Q: The target is a bacterial SRPBCC family protein: MSPIKITRTINSPANIVFNTVADISQFSEAIPHITKVEFLTDQKSGVGTRFIETRLMRGKEASTELEVTEYVENERIRLVTDNHGSVWDTVFTVSQQGEKTELVMIMDSKPYKLIPKLTYPLIKGIIAKAVESDMDSVKQFCEQKVSD

The starting nanobody, numbered sequentially along its chain, is: EVQLVESGGGVVQPGGSLRLSCAASGFTLSKYHMYWYRQAAGIERELIAAIAMRGNTIYVDSVKGRFTISRDNSENTMYLQMNSLRAEDTGLYYCARKRKVRSGEDKSRDNLYSWGQGTLVTVSS

Predicted structure:
């Protein structure tokens, strides 16, 4: 299965862009659909951090547990969730391109139960549209911070 | 001195309409995601609607088609037009802004937002 890959060029320094996607409070501030975050670990950043994120999804709130599995400051973060028979693996990567930053999100889903295997093609399009919106929100948030 | 002041609440019959206002001061409203929440007695605040800084609108299913969130950036004010009101819409209505969470704070719903004082909406015959 091909992953969802989304790229944005952001008129903001790489450290601001990285912190927006990698600092859970900044990510929640940037994304209008995130309505609650609850940490399950004492640590609030870095590998091993676990939290529950609540989002408004198609008119209803839904909660997902996430774990940070890779963290390289100002470069990349990987988050993994096991959600209803699928493992979702998301990597954000930032790279400085002159005065702008390239933000790349790669999201892969590995369904291992029958129902998610059968419904994945339908759901992939819905998820792709949602994460496109998230990436636009991150871009606007970062660019607003610079102009402020 | 971020302030959010709700107004426009009142008593209305089922099927009626009200327009709520949220006047913002101390910040530019269009630079933030803005929200309407409501709270019935004895229940947690529940999300109703949001308008993102980009201007796109977001609604929960229970109000979709009946409520309209909007903003007037020149007045630094957000609105909630509520039509076809039902008894279950009764509650205290809050406007809210996402805020930066301080280091060490719990990221619960109460801490993710700056809240207004609320305006009471009562739907009864």

A: All structures and binding changes here are computed predictions, not measurements.

Q: What does the first trial, Y35R, do?

A: Tyr35 in CDR1 rests against target Pro32 and hydrogen-bonds to its backbone. With arginine, predicted affinity falls sharply. No reliable bound arrangement emerges, so any explanation is tentative, but a flexible, charged chain probably substitutes poorly for the ring.

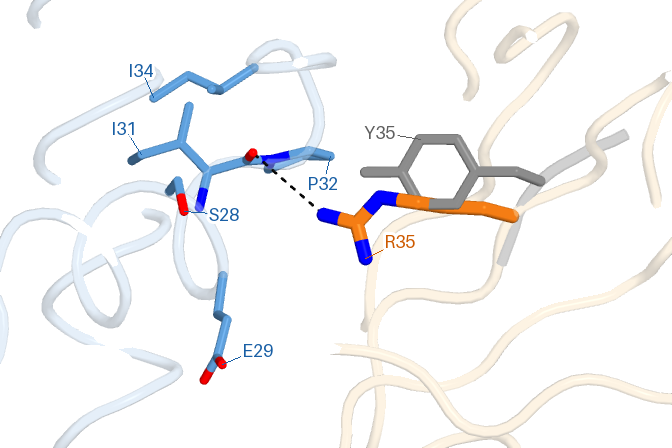
Y35R near target Ile31, Pro32 and Ile34, with the old side chain gray, the new one orange and target residues blue. In every panel, a dashed line is a polar contact in that particular model; the text goes by what most predictions agree on, which may be fewer bonds.

Q: What about Y113M?

A: Tyr113 in CDR3 only grazes target Ile34 and Thr35. The mutation is predicted to weaken binding greatly, and again the complex cannot be placed with confidence. Such faint contacts don't explain the loss; perhaps the ring supports the loop's shape.

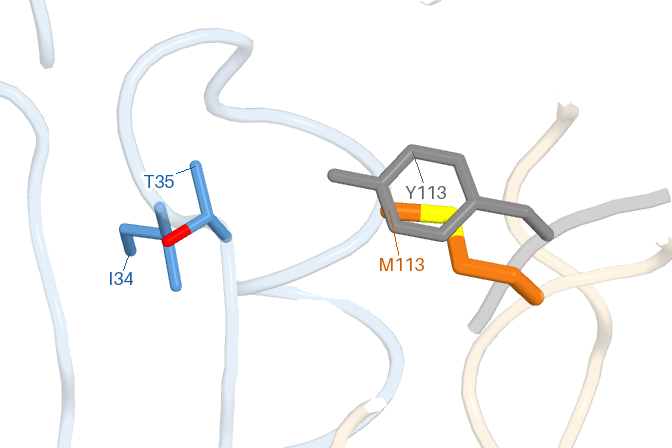
Y113M beside target Ile34 and Thr35.

Q: And K107L?

A: Lys107 in CDR3 lies against target Ser25 and Phe39. Predicted affinity rises, and this variant becomes the baseline. Leucine meets target Ser25 and Val37, while binder Arg54 loses a salt bridge to target Asp136. This partly nonpolar patch may be a poor home for lysine's charge.

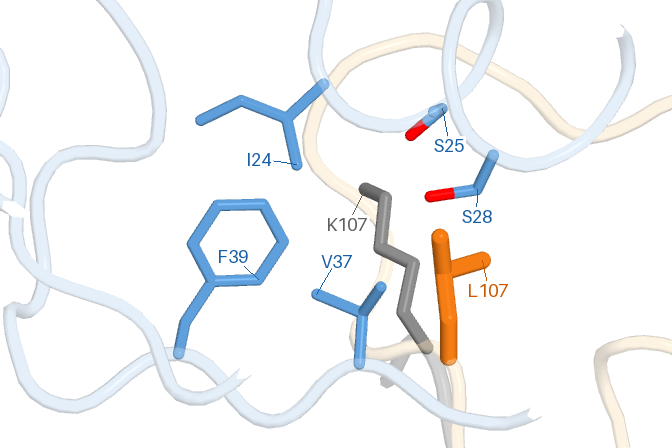
K107L among target Ile24, Ser25, Val37 and Phe39.

Q: How does Y35F fare on that baseline?

A: It removes the hydroxyl that Tyr35 offers to the backbone of target Pro32. Computed binding goes down. Phenylalanine still sits against the proline but cannot make the hydrogen bond, suggesting that the bond contributes beyond the ring's packing.

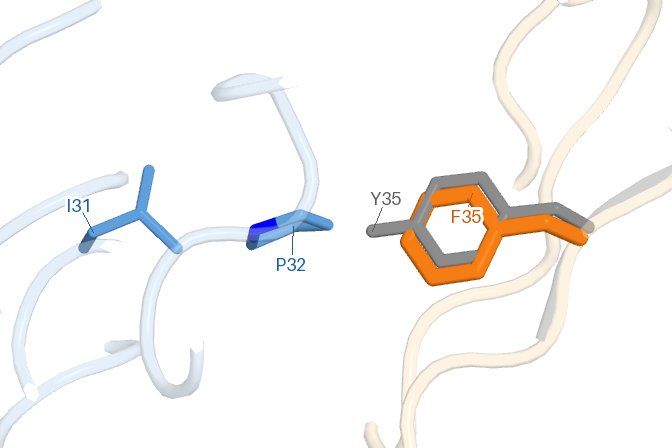
Y35F beside target Ile31 and Pro32.

Q: What happens with M53R?

A: Met53 in CDR2 leans on Gln140 in a target helix. Predicted affinity is about unchanged, so methionine stays. Arginine keeps that contact and reaches target Phe141. CDR3 also gains contacts, but its Arg109 loses a salt bridge to target Glu61, so gains and losses may cancel.

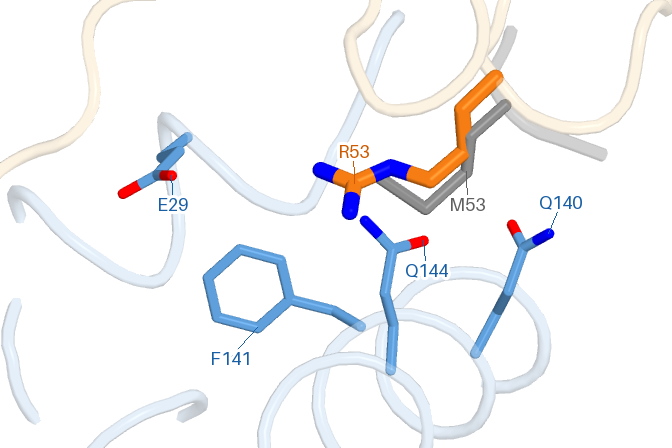
M53R near target Glu29, Gln140, Phe141 and Gln144.

Q: What about K31T+G104S?

A: Lys31 in CDR1 touches target Gln144 and forms a salt bridge with target Asp148, while Gly104 in CDR3 has no lasting contact. Computed binding holds roughly level, and neither mutation is kept. Threonine retains the Gln144 contact without the bridge, and serine finds no steady partner. That bridge may be worth little, though neither mutation is tested alone.

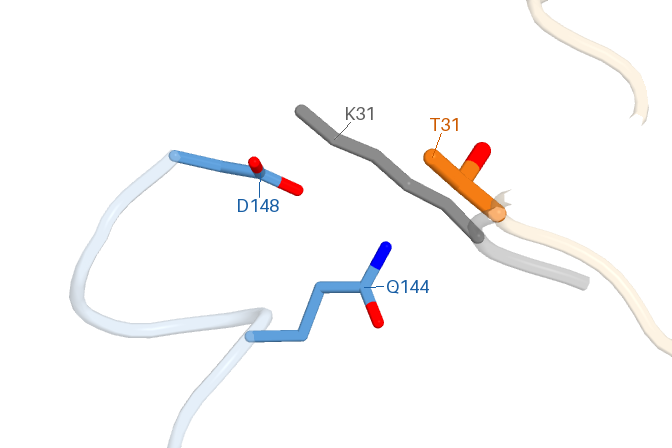
K31T beside target Gln144 and Asp148.

Q: And Y35H?

A: This puts a smaller ring where Tyr35 packs and hydrogen-bonds at target Pro32. The modelled interface is about as good as before, and tyrosine stays. Histidine preserves the backbone bond without the packing, while binder Gly104 and Glu105 gain backbone bonds to target Ser25. Set beside phenylalanine, this suggests that the position suits a ring able to donate a hydrogen bond.

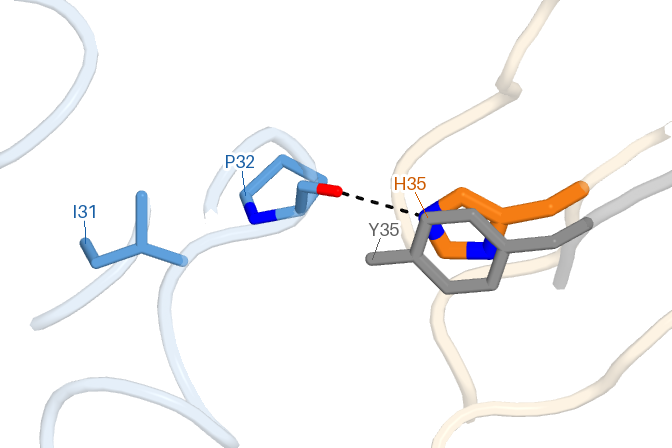
Y35H beside target Ile31 and Pro32.

Q: What does K31R+K100R do?

A: Lys31 contacts target Gln144 and Asp148, and Lys100 in CDR3 just brushes target Glu29. The pair is predicted to strengthen binding, and both join the baseline. Arg31 keeps the lysine's contacts and adds a backbone hydrogen bond to Gln144. Arg100 lies against target Gln26 and Glu29 and forms a salt bridge with the latter, despite the like charge of target Lys145 nearby. Arginine's broad charged tip plausibly engages these polar residues better, but the credit cannot be divided between the mutations.

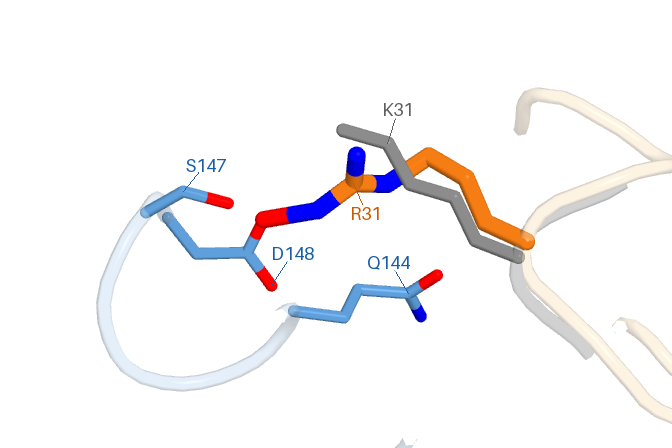
K31R near target Gln144, Ser147 and Asp148.

Q: How about N56E?

A: Asn56 in CDR2 has no consistent contact with the target. Predicted affinity increases, so Glu56 is carried forward. It only skims target His33 and Ser133, too little to explain the gain. A longer-range electrostatic effect is one possibility.

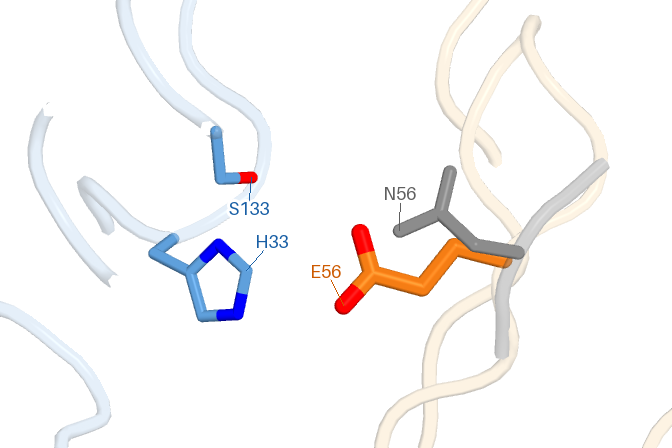
N56E near target His33 and Ser133.

Q: What comes of R54T?

A: In the baseline, Arg54 of CDR2 hydrogen-bonds to target Ser133 and lies along target Asp136 and Gln140. The modelled interface deteriorates. Threonine manages only a glancing contact with Gln140 and is probably too short to span this face of the helix.

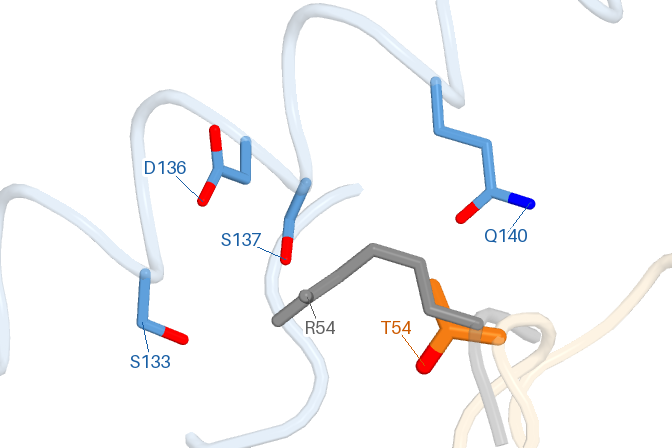
R54T beside target Ser133, Asp136, Ser137 and Gln140.

Q: And E56R+L107N?

A: Glu56 skims target His33 and Ser133. Leu107 now nestles among target Ile24, Ser25, Val37 and Phe39, pairing backbones with Val37. Predicted affinity decreases. Arg56 remains peripheral, while Asn107 shifts to hydrogen-bond with target Lys44 and the backbone of Phe39, keeping only the Phe39 packing. Binder Arg109 also loses its bridge to target Glu61. The charge reversal, the rearranged loop or both could be responsible.

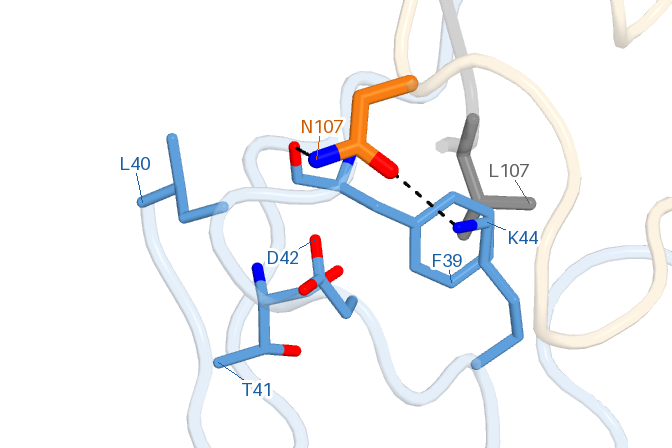
L107N near target Phe39, Leu40 and Lys44, with the old binder superimposed on the new pose.

Q: What about E56N+L107I?

A: This replaces the same lightly touching glutamate and well-surrounded leucine. Computed binding goes down steeply. Asn56 has no stable contact, and Ile107 keeps leucine's neighbours but lacks the backbone bond to target Val37. Undoing N56E probably costs something, and isoleucine's branch near the backbone may add to it, though its share is not isolated.

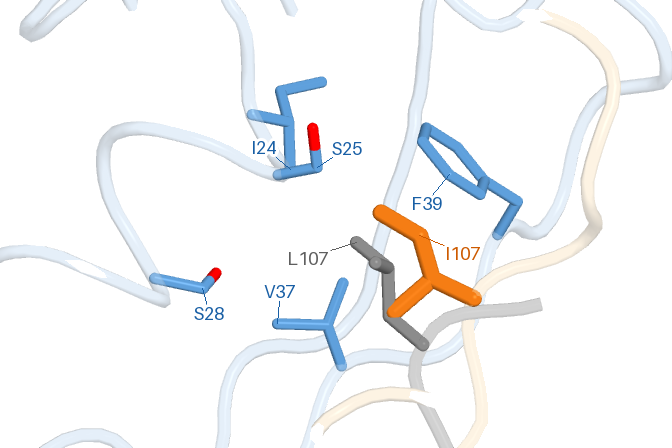
L107I among target Ile24, Ser25, Val37 and Phe39.

Q: How does A52M turn out?

A: Ala52 in CDR2 sits against target Pro32. Methionine is predicted to weaken binding. It still touches the proline, but binder Ile58 no longer does, which suggests that the larger side chain crowds a snug site.

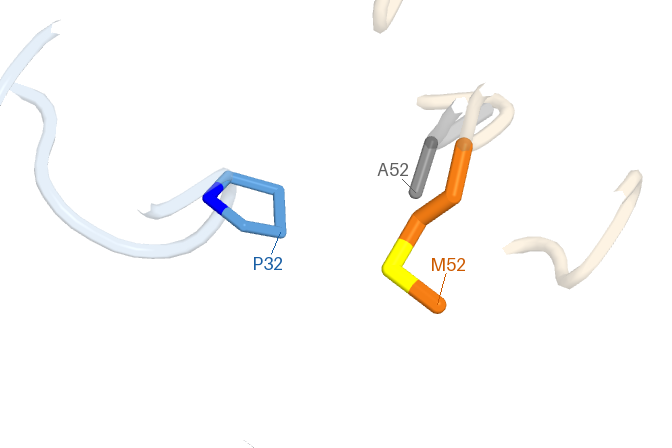
A52M beside target Pro32.

Q: What does Y35N give?

A: It puts a short amide in place of the ring that packs and hydrogen-bonds at target Pro32. Predicted affinity falls a long way. Asn35 makes no sustained target contact, and binder Arg31, Asp61 and Arg100 each lose an interaction. Asparagine can donate a hydrogen bond, but apparently lacks the reach or geometry of tyrosine and histidine.

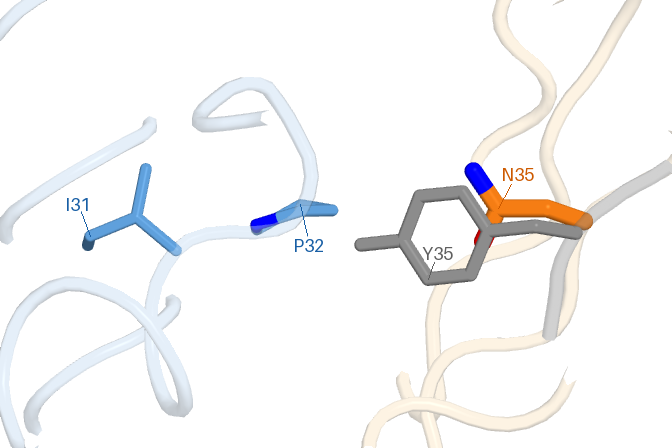
Y35N near target Ile31 and Pro32.

Q: And L107S?

A: Leu107 covers target Ile24, Ser25, Val37 and Phe39. Computed binding stays much the same, and the baseline keeps leucine. Serine trades that packing for a hydrogen bond to Ser25. Binder Val101 and Leu112 gain contacts nearby, while Arg100 loses its salt bridge. A hydrophobic side chain therefore seems optional, and the benefit of K107L may owe something to removing lysine.

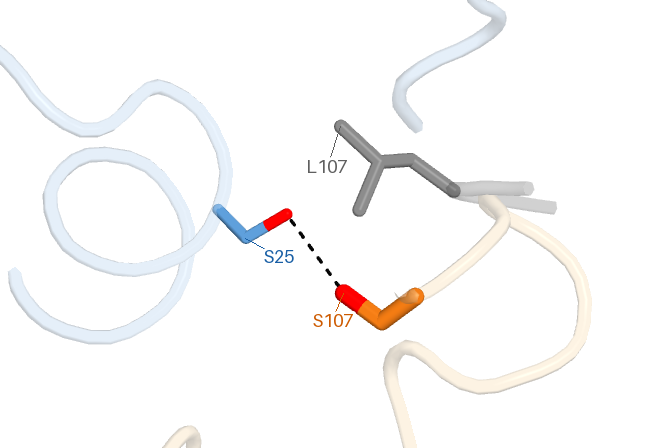
L107S beside target Ser25, with the old binder superimposed on the new pose.

Q: What happens with Y113N?

A: Tyr113 has only light contact with target Ile34 and Thr35. The modelled interface deteriorates severely. Asn113 finds no steady target partner, and the effects spread: binder Tyr35 loses its packing with target Pro32, binder Leu47 leaves target Leu56, and binder Lys98 loses its bond to the backbone of target Ser28. Since methionine also fares badly, tyrosine may help organize the binding surface.

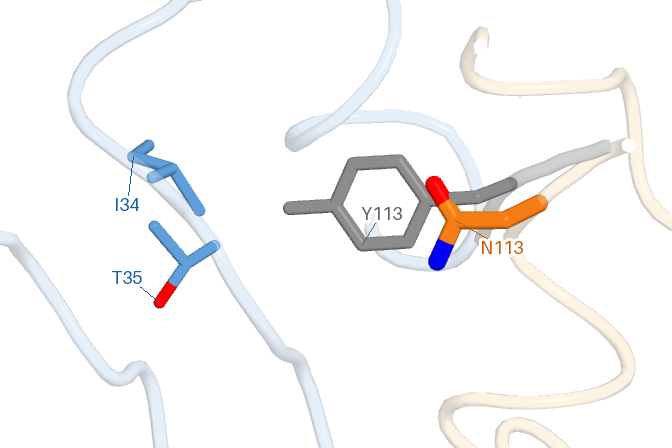
Y113N near target Ile34 and Thr35.

Q: How about I58N?

A: Ile58 in CDR2 fits against target Pro32, His33 and Leu56. Predicted affinity decreases. Asparagine only brushes the latter two, and binder Tyr35 also loses its packing against the proline. A polar amide probably cannot replace isoleucine's nonpolar bulk here.

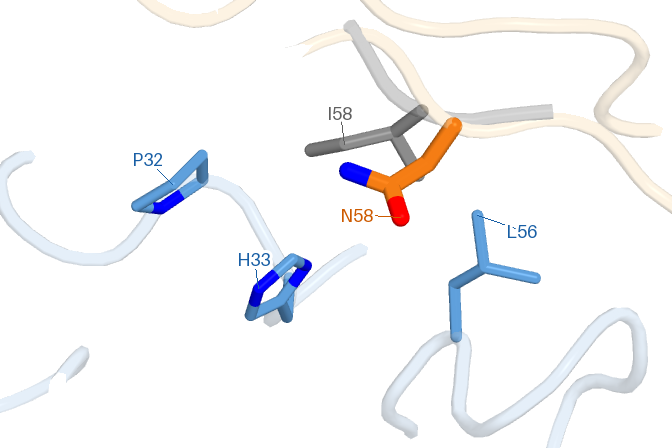
I58N near target Pro32, His33 and Leu56.

Q: Which design ranks best overall?

A: The baseline carrying K31R+N56E+K100R+K107L does, with a confidently modelled interface and predicted affinity far above the start. Its sequence is: EVQLVESGGGVVQPGGSLRLSCAASGFTLSRYHMYWYRQAAGIERELIAAIAMRGETIYVDSVKGRFTISRDNSENTMYLQMNSLRAEDTGLYYCARKRRVRSGEDLSRDNLYSWGQGTLVTVSS

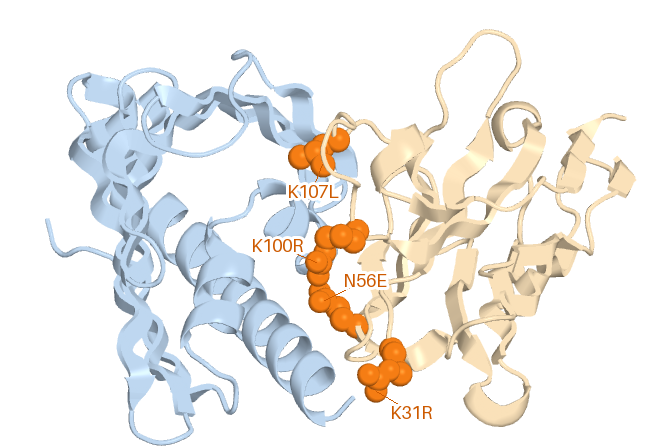
The whole final complex, with the target pale blue, the binder pale orange and the side chains that differ from the start as orange spheres.

Q: What does this target want from a binder?

A: The predictions favor a close fit around target Pro32. On the binder, that means a hydrogen-bond-donating ring at 35, either tyrosine or histidine, a small residue at 52 and a hydrophobic one at 58. Binder His33 and Lys98 also bond to the target backbone in this region, though no trial varies them. Binder Tyr113 appears important despite its slight contact.

Farther out, the predictions favor a long arginine at binder 54, lying along target Ser133, Asp136 and Gln140, and glutamate at binder 56. Arginines at binder 31 and 100, tested only together, pair with target Asp148 and Glu29. At binder 107, leucine suits the patch around target Val37, and serine does about as well through different contacts.

They disfavor replacing binder Tyr113 with methionine or asparagine, losing the hydrogen bond at 35, adding bulk at 52, shortening 54 or making 58 polar. They also disfavor giving up Glu56 while placing asparagine or isoleucine at 107.